Target: DNA-binding transcriptional regulator, AcrR family, from Bacillaceae (the sequence may be one domain of it): MRERILEATIQLLKTRGLSFTVSELTQSLGTSKRTIYQYYDSKAGLIEEIVNQLMQQIKQMEKAIIMDNTLQVGEKLRQLLVLLPTSYGLLDMRLLHDLKRNYYEQWLILDKFIKEEWGAVSDIIDEGVKEGKLRPVQTEILIDVYIGAINGIYAKNEIQTGQMSIQENLNEIVDILLFGVLSEAGKKDIEQ
Starting binder, a 64-residue minibinder: SKKEAIREAIEPLSELRSAVSRKLARAKRKGDPEGQAKAQSYLELLKPVLKSAQKALSAEEKAQ

A model of the two together, with the target as the first chain:
């Protein structure tokens, strides 16, 4: 039952966003509000569970990239830089704004997680500099520039259509940034 | 098209450079050396990144 409630909620999020009602959820499942509240204390608690599941998926994918000894440091960095914003792209930008506005505690959980995930990116950047694969750069500055570019894409696409347009721009920003900071040795690793 | 994706990726990076340049000018007027150093560090990173972007765009334009 708990799993069915989560699946129905995810479908309502896709069609109604965060404005879905518990009544709409009960109608979809053919059950009562009391039954829903046996598993989740509130709509906010249900949204929190969805946020937690997304974060768990991202952690598993991150670990797979970091632990892959067939990847050069430049390729690890490229995949990590794409990972988190691609996962945000699965959540509509309108959904992210609504989350911060209406479900602030759940937004704080996600925000803290995102900040911690930049630690893994920072570690890979530091490794790349030590190996001579990246130009000497201040890691925090590189991350800030990337976040700023991502925010610029999302701000513009609030009005425009298509997550595909966002994804194409993300991939090109990552490629541009990567080749701007790779050393000649690091570029040779990627070009093969 | 790949050319259009590159152009659209350049725009937010160029806007960041412009914003950082304005921050640098403001920090100089106020005599804020910490703000100046930080803004300069951003510009030192953004220069080669945007140069790489222009090279990628030029290469794509020649291929077509």
């Amino acid at each position: 039952m708990r799993e069915r409630i989560l699946e129905a909620t995810i479908q309502l999020l896709k069609t109604r966003g965060l404005s879905f009602t518990v009544s709409e959820l009960t109608q979809s499942l053919g059950t009562s509000k009391r039954t829903i509240y046996q598993y989740y204390d509130s709509k906010a608690g249900l949204i929190e569970e969805i946020v937690n599941q997304l974060m768990q998926q991202i952690k598993q994918m991150e670990k797979a990239i970091i632990m892959d000894n067939t990847l050069q440091v430049g390729e690890k960095l490229r995949q990590l830089l794409v990972l988190l914003p691609t996962s945000y792209g699965l959540l509509d930008m309108r959904l992210l704004h609504d989350l911060k506005r209406n479900y602030y505690e759940q937004w704080l959980i996600l925000d803290k997680f995102i900040k911690e995930e930049w630690g893994a990116v920072s570690d890979i950047i530091d490794e790349g500099v030590k190996e001579g694969k990246l130009r000497p750069v201040q890691t925090e500055i590189l991350i800030d520039v990337y976040i700023g570019a991502i925010n610029g894409i999302y701000a513009k696409n609030e009005i425009q259509t298509g997550q595909m347009s966002i994804q194409e721009n993300l991939n090109e920003i990552v490629d541009i940034l990567l080749f701007g900071v790779l050393s000649e040795a690091g570029k040779k690793d990627i070009e093969q | 098209s790949k050319k259009e994706a590159i152009r659209e990726a350049i725009e937010p990076l160029s806007e960041l450079r412009s914003a950082v340049s304005r921050k640098l000018a403001r920090a100089k007027r106020k005599g804020d050396p910490e703000g100046q150093a930080k803004a300069q560090s951003y510009l030192e990173l953004l220069k080669p990144v945007l140069k790489s972007a222009q090279k990628a765009l030029s290469a794509e334009e020649k291929a077509q």

Everything below about structure or binding is a computed prediction; none of it has been measured in a laboratory.

Trial 1: E15 and Y42

In the computational model, do the substitutions E to D at position 15 and Y to L at position 42 tighten or loosen the complex with the target?

Result: They loosen it, by a large predicted margin, and the starting design stays the running best. In that design, Y42 on the binder's helix 2 lies against the target's I141, D144 and V145 and hydrogen-bonds to D144. E15 on helix 1 makes only slight contact with the target's K156. With both substitutions, the model finds no reliable placement for the binder, so there are no new contacts to read. Leucine is greasy but cannot hydrogen-bond through its side chain, which may be part of the trouble. The two changes came together, so neither can be blamed alone.

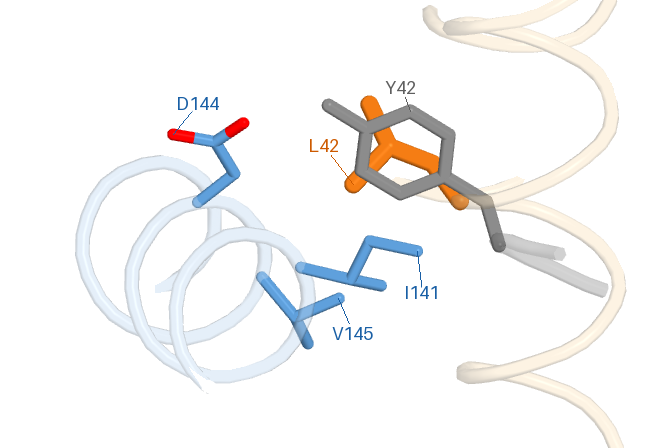
Y42L beside the target's I141, D144 and V145, with the old side chain in gray, the new one in orange and the target's residues in blue. Only one of the repeated predictions is pictured each time, with dashes for its possible hydrogen bonds; some don't hold up in repeat predictions, and the text doesn't count them.

Trial 2: A9 and P48

Would A to V at position 9, together with P to N at position 48, be a step backward for this binder?

Result: No, more like standing still; predicted binding is about the same, and the running best does not change. On helix 1, A9 touches the target's I173, while V9 reaches E172, I173 and I176. On helix 2, P48 rests against the target's R135, and N48 hydrogen-bonds to it instead. Nearby, the binder's S52 gains a hydrogen bond to the backbone of I176, but P12 loses its contact with A149. A plausible reading is that these small gains and losses roughly cancel.

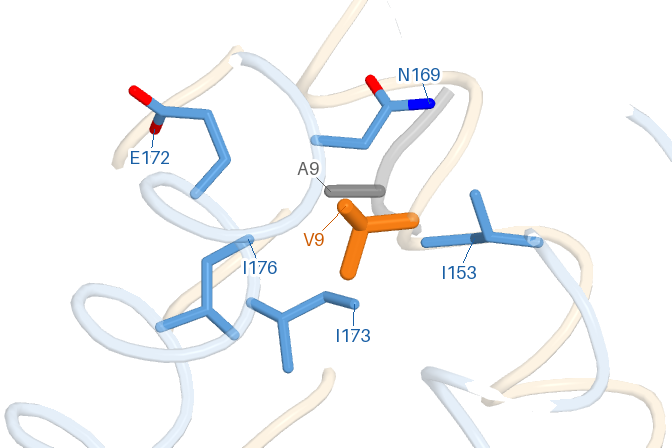
A9V beside the target's I153, N169, E172, I173 and I176.

Trial 3: L13 and E15

I was wondering whether you might tell me if changing L to V at position 13 and E to W at position 15 makes this a weaker binder of the target, as far as the model can say.

Result: Yes, a much weaker binder is predicted, and the running best stands. Both residues are on the binder's helix 1. L13 lies against the target's A149, and E15 slightly touches K156. The pair of substitutions leaves the model without a dependable pose. Tryptophan is bulky and lacks glutamate's negative charge, so it may suit the space beside K156 poorly. That is only an inference, because the smaller valine arrived at the same time.

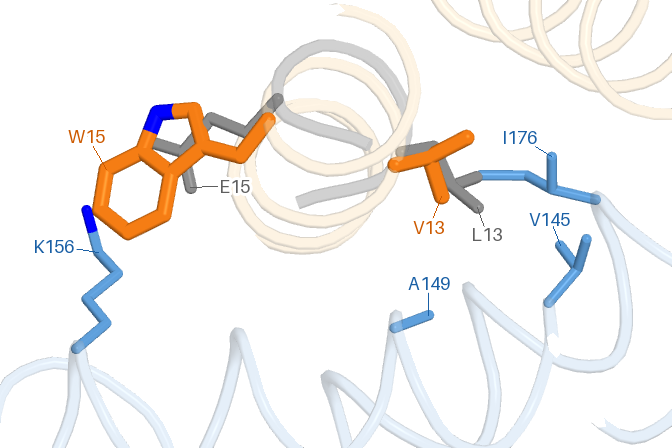
L13V and E15W beside the target's V145, A149, K156 and I176.

Trial 4: E8 and L46

Would E to T at position 8 and L to N at position 46 tighten or loosen the predicted grip on the target?

Result: Loosen it, and by a lot; neither substitution is kept. E8, on helix 1, hydrogen-bonds to the target's N169. L46, on helix 2, sits against V145, a greasy residue. After the change the model can no longer place the binder with confidence. Asparagine is polar, so it is probably a poor partner for V145, but the trial does not separate its effect from that of threonine at position 8.

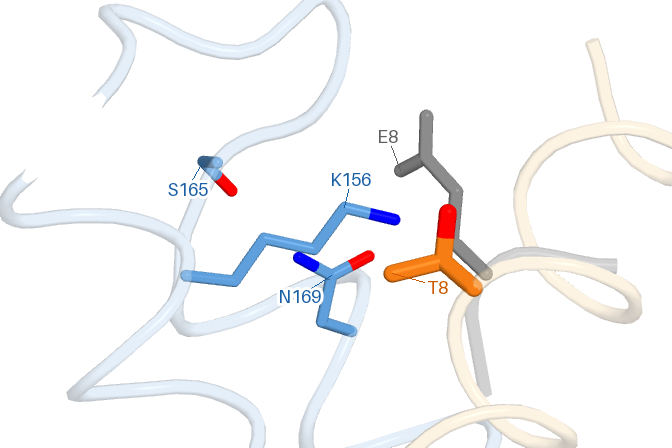
E8T beside the target's K156, S165 and N169.

Trial 5: Y42

Is the variant with Y to K at position 42 going to bind the target worse, according to the prediction?

Result: Yes, far worse, so Y42 stays in the running best. This is a single substitution, so the predicted loss belongs to it. The tyrosine's contacts with the target's I141, D144 and V145, and its hydrogen bond to D144, give way to a variant with no trustworthy pose. Lysine could in principle attract the acidic D144, but it has no aromatic ring to set against I141 and V145, and that may be what is missed.

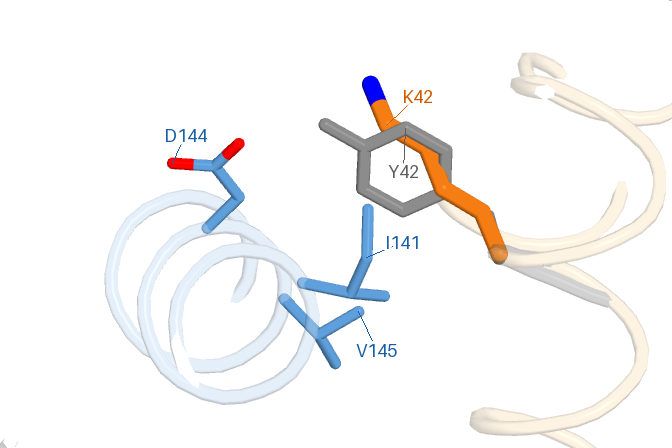
Y42K laid onto the earlier design's pose, beside the target's I141, D144 and V145.

Trial 6: I10 and P48

In the computational model, do I to N at position 10 and P to Y at position 48 tighten or loosen the complex with the target?

Result: They loosen it greatly, and the running best is unchanged. I10, on helix 1, has no steady contact with the target, while P48, on helix 2, rests against R135. Once both are replaced, the modelled pose is no longer reliable. Since I10 hardly meets the target, its greasy side chain may instead help hold the binder itself together, and a polar asparagine would do that less well. The bulkier tyrosine at position 48 could equally be at fault.

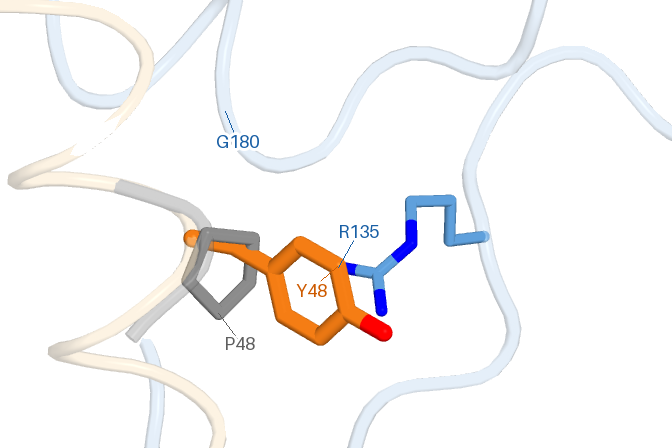
P48Y laid onto the earlier design's pose, beside the target's R135 and G180.

Trial 7: S52

Would S to E at position 52 be a step backward for this binder?

Result: No, a large step forward is predicted, and S52E is carried into the running best. On helix 2, S52 only brushes the target's I176, F179 and G180. E52 lies against F179 and forms a salt bridge with K187. The likely reason is charge: a negative side chain now faces a positive one that serine could not pair with. As the only change made, this substitution accounts for the whole predicted gain.

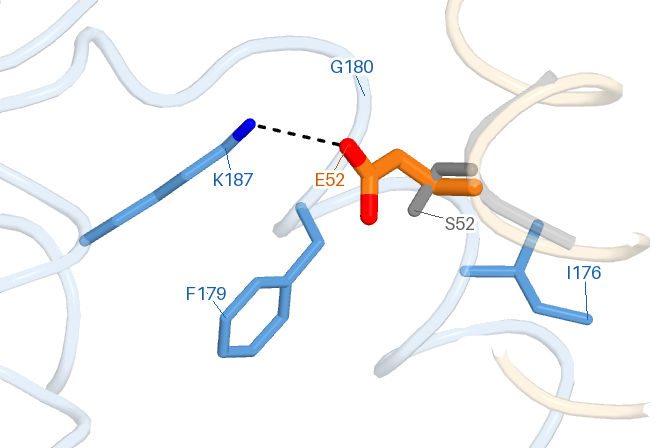
S52E beside the target's I176, F179, G180 and K187.

Trial 8: E8 and P12

I was wondering whether you might tell me if E to L at position 8 and P to I at position 12 make this a weaker binder of the target in the model.

Result: Not weaker; stronger, in fact, by a plain margin, and both substitutions join S52E in the running best. Both positions are on helix 1. E8 gives up its hydrogen bond to the target's N169, and L8 instead lies against K156, M164 and N169. P12 touches A149 and I153, while I12 covers A149, G152, I153, K156 and I173. Elsewhere E15 gains a salt bridge with K156, though L13 and L16 lose contacts with A149 and V145. Greater greasy coverage probably helps, but the two changes cannot be credited separately.

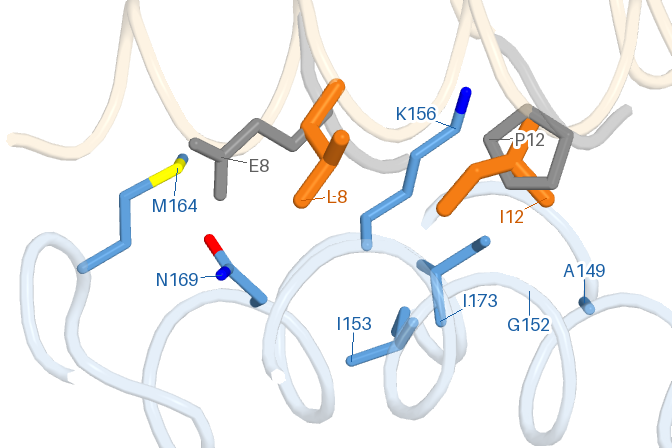
E8L and P12I beside the target's A149, G152, I153, K156, M164, N169 and I173.

Trial 9: A5 and L16

Would A to F at position 5 and L to V at position 16 tighten or loosen the predicted grip on the target?

Result: Loosen it, by a wide margin, so the running best keeps A5 and L16. On helix 1, F5 touches more of the target than A5 did: I153, M164, N169, E172 and I173, in place of E168, N169 and E172. V16, however, loses the contact L16 had with G148. K2 swaps its backbone hydrogen bond to E168 for a salt bridge with E172, and A9 loses I173. The large phenylalanine may disturb its neighbors, but the contacts do not settle the matter.

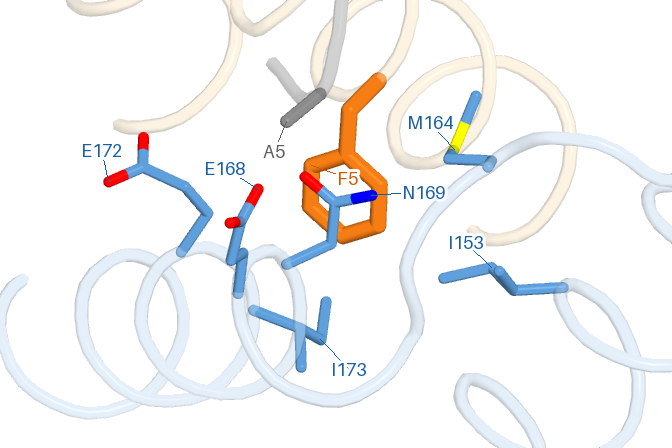
A5F beside the target's I153, M164, E168, N169, E172 and I173.

Trial 10: L16

Is the variant with L to Q at position 16 going to bind the target worse, by the model's reckoning?

Result: No, about equally, and the running best stays as it is. L16 touches the target's G148. Q16 turns to V145 instead, lying against it and hydrogen-bonding to its backbone. Against that, the binder's I12 loses I173 and S41 loses I141. The new hydrogen bond may offset those losses.

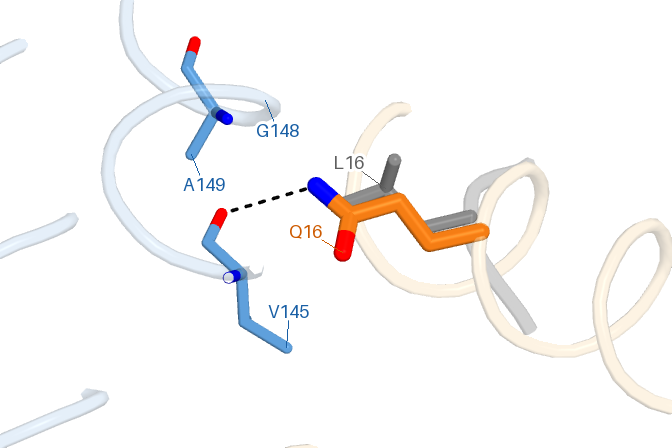
L16Q beside the target's V145, G148 and A149.

Trial 11: S41

In the computational model, does S to A at position 41 tighten or loosen the complex with the target?

Result: Neither; the predicted binding is about the same, and the substitution is not carried forward. S41, on helix 2, hydrogen-bonds to the target's Q138 and touches I141. Alanine cannot make that hydrogen bond with its side chain, but it keeps the I141 contact. The hydrogen bond to Q138 therefore seems to contribute little here.

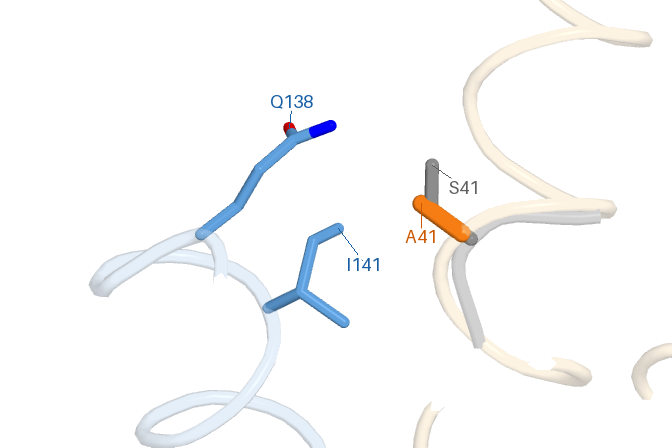
S41A beside the target's Q138 and I141.

Trial 12: I6

Would I to V at position 6 be a step backward for this binder?

Result: No, more like standing still in the prediction, and I6 remains in the running best. On helix 1, either residue lies against the target's E172. Valine is only slightly smaller than isoleucine and just as greasy, which fits the level outcome. The binder's K55 also comes near the target's K187, a pairing of like charges, with no clear predicted cost.

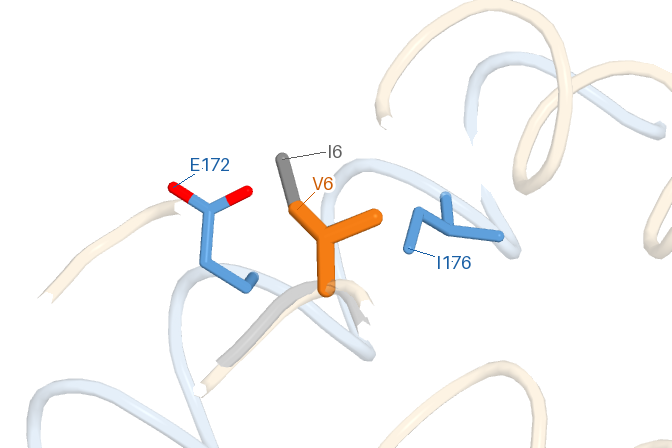
I6V beside the target's E172 and I176.

Trial 13: E15

I was wondering whether you might tell me if E to R at position 15 makes this a weaker binder of the target in the model.

Result: Not weaker, just about equivalent, and the running best is unchanged. E15 has a salt bridge with the target's K156. R15, which carries the same charge as K156, has no steady contact with the target. E11 and I12 also lose some contact with K156, and I12 loses I173. That might be expected to hurt, yet the prediction holds level, so the E15 salt bridge is probably not essential.

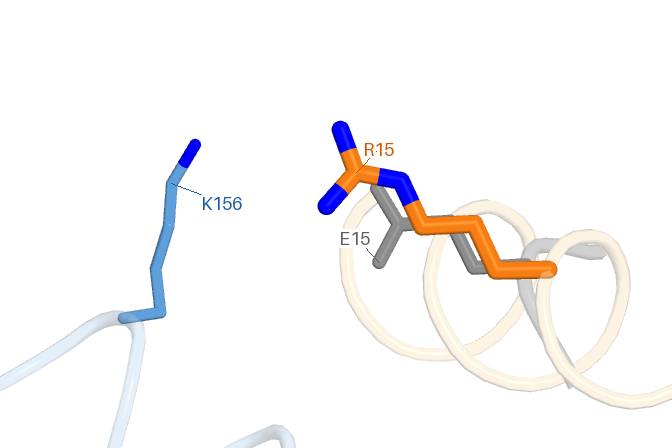
E15R beside the target's K156.

Trial 14: K2 and V49

Would K to S at position 2 and V to W at position 49 tighten or loosen the predicted grip on the target?

Result: Loosen it, severely, and neither is kept. On helix 1, K2 has a backbone hydrogen bond to the target's E168 and lies against E172; S2 merely grazes E168. On helix 2, V49 touches L177 and G180, whereas W49 reaches L142, V145, I176, L177, G180 and V181 and hydrogen-bonds to the backbone of L177. Extra contact does not rescue the variant. Tryptophan's bulk may carry a cost, or the loss at K2 may matter; the pair leaves this open.

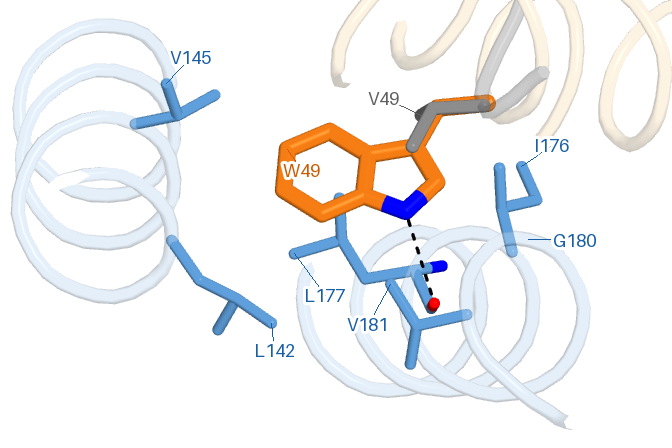
V49W beside the target's L142, V145, I176, L177, G180 and V181.

Trial 15: A53

Is the variant with A to M at position 53 going to bind the target worse, on the model's evidence?

Result: Yes, far worse, and A53 stays. On helix 2, both alanine and methionine touch the target's I176. The only other listed change is that the binder's I12 loses I173. Those contacts do not explain so large a predicted drop. Methionine's greater size may strain the fit, but that is a guess.

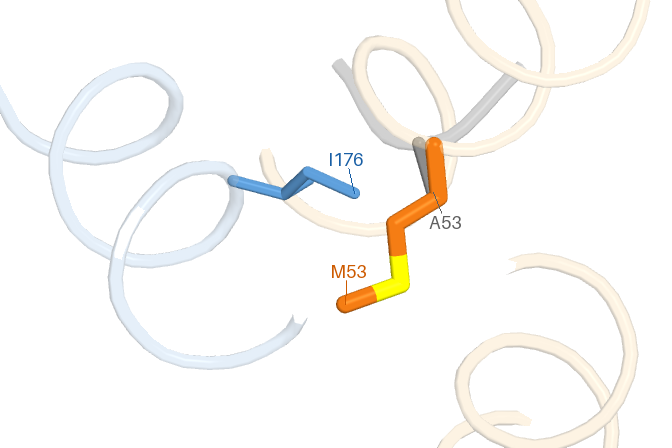
A53M beside the target's I176.

Trial 16: K2

In the computational model, does K to F at position 2 tighten or loosen the complex with the target?

Result: It loosens it, by a large margin, and K2 is retained. F2 loses the backbone hydrogen bond to the target's E168 and keeps only a faint contact with E172, while A5 loses N169. Lysine's positive charge suits this acidic patch, and phenylalanine has no charge to offer, which may explain the drop.

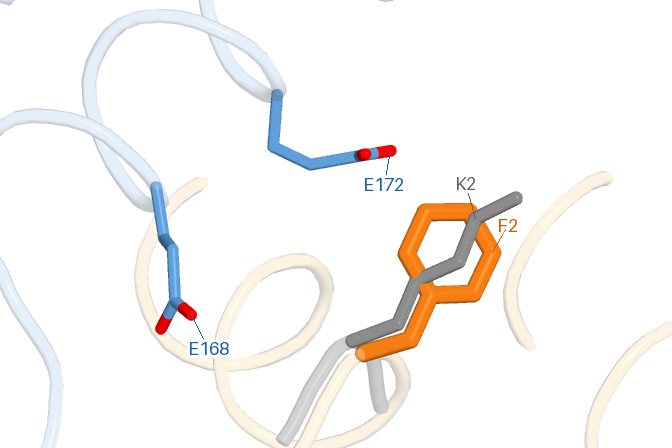
K2F beside the target's E168 and E172.

The overall best

The best design is the starting binder with E8L, P12I and S52E, and it is predicted to bind far better than the start.

Final binder: SKKEAIRLAIEILSELRSAVSRKLARAKRKGDPEGQAKAQSYLELLKPVLKEAQKALSAEEKAQ

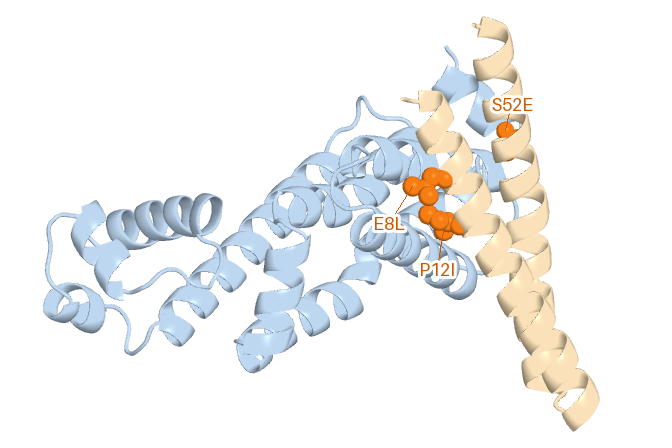
The whole final complex, with the target in pale blue, the binder in pale orange and the side chains at positions 8, 12 and 52 as orange spheres.

What this target wants from a binder

The predictions favor a negative side chain at position 52, where glutamate meets the target's K187; this is the clearest single gain. They also favor keeping tyrosine at 42, against I141, D144 and V145, since lysine alone there is costly, and leucine fares badly alongside another change. Lysine at 2 suits the acidic E168 and E172, and phenylalanine does not.

Greasy side chains at 8 and 12, facing A149, I153, M164 and I173, look helpful as a pair, with their shares unknown. Leucines at 13 and 46 are best left alone, although each was changed only in company.

Small residues seem safer where helix 2 runs close to the target. Methionine at 53 is heavily penalized, and tryptophan at 49 and tyrosine at 48 each appear in poor pairs. Phenylalanine at 5, on helix 1, does too. More contact is therefore not a reliable sign of better predicted binding.

Some positions look forgiving: valine at 6, alanine at 41, glutamine at 16 and arginine at 15 all leave the prediction about level, as do valine at 9 and asparagine at 48 together. These are places where a design could be varied for other reasons at little expected cost.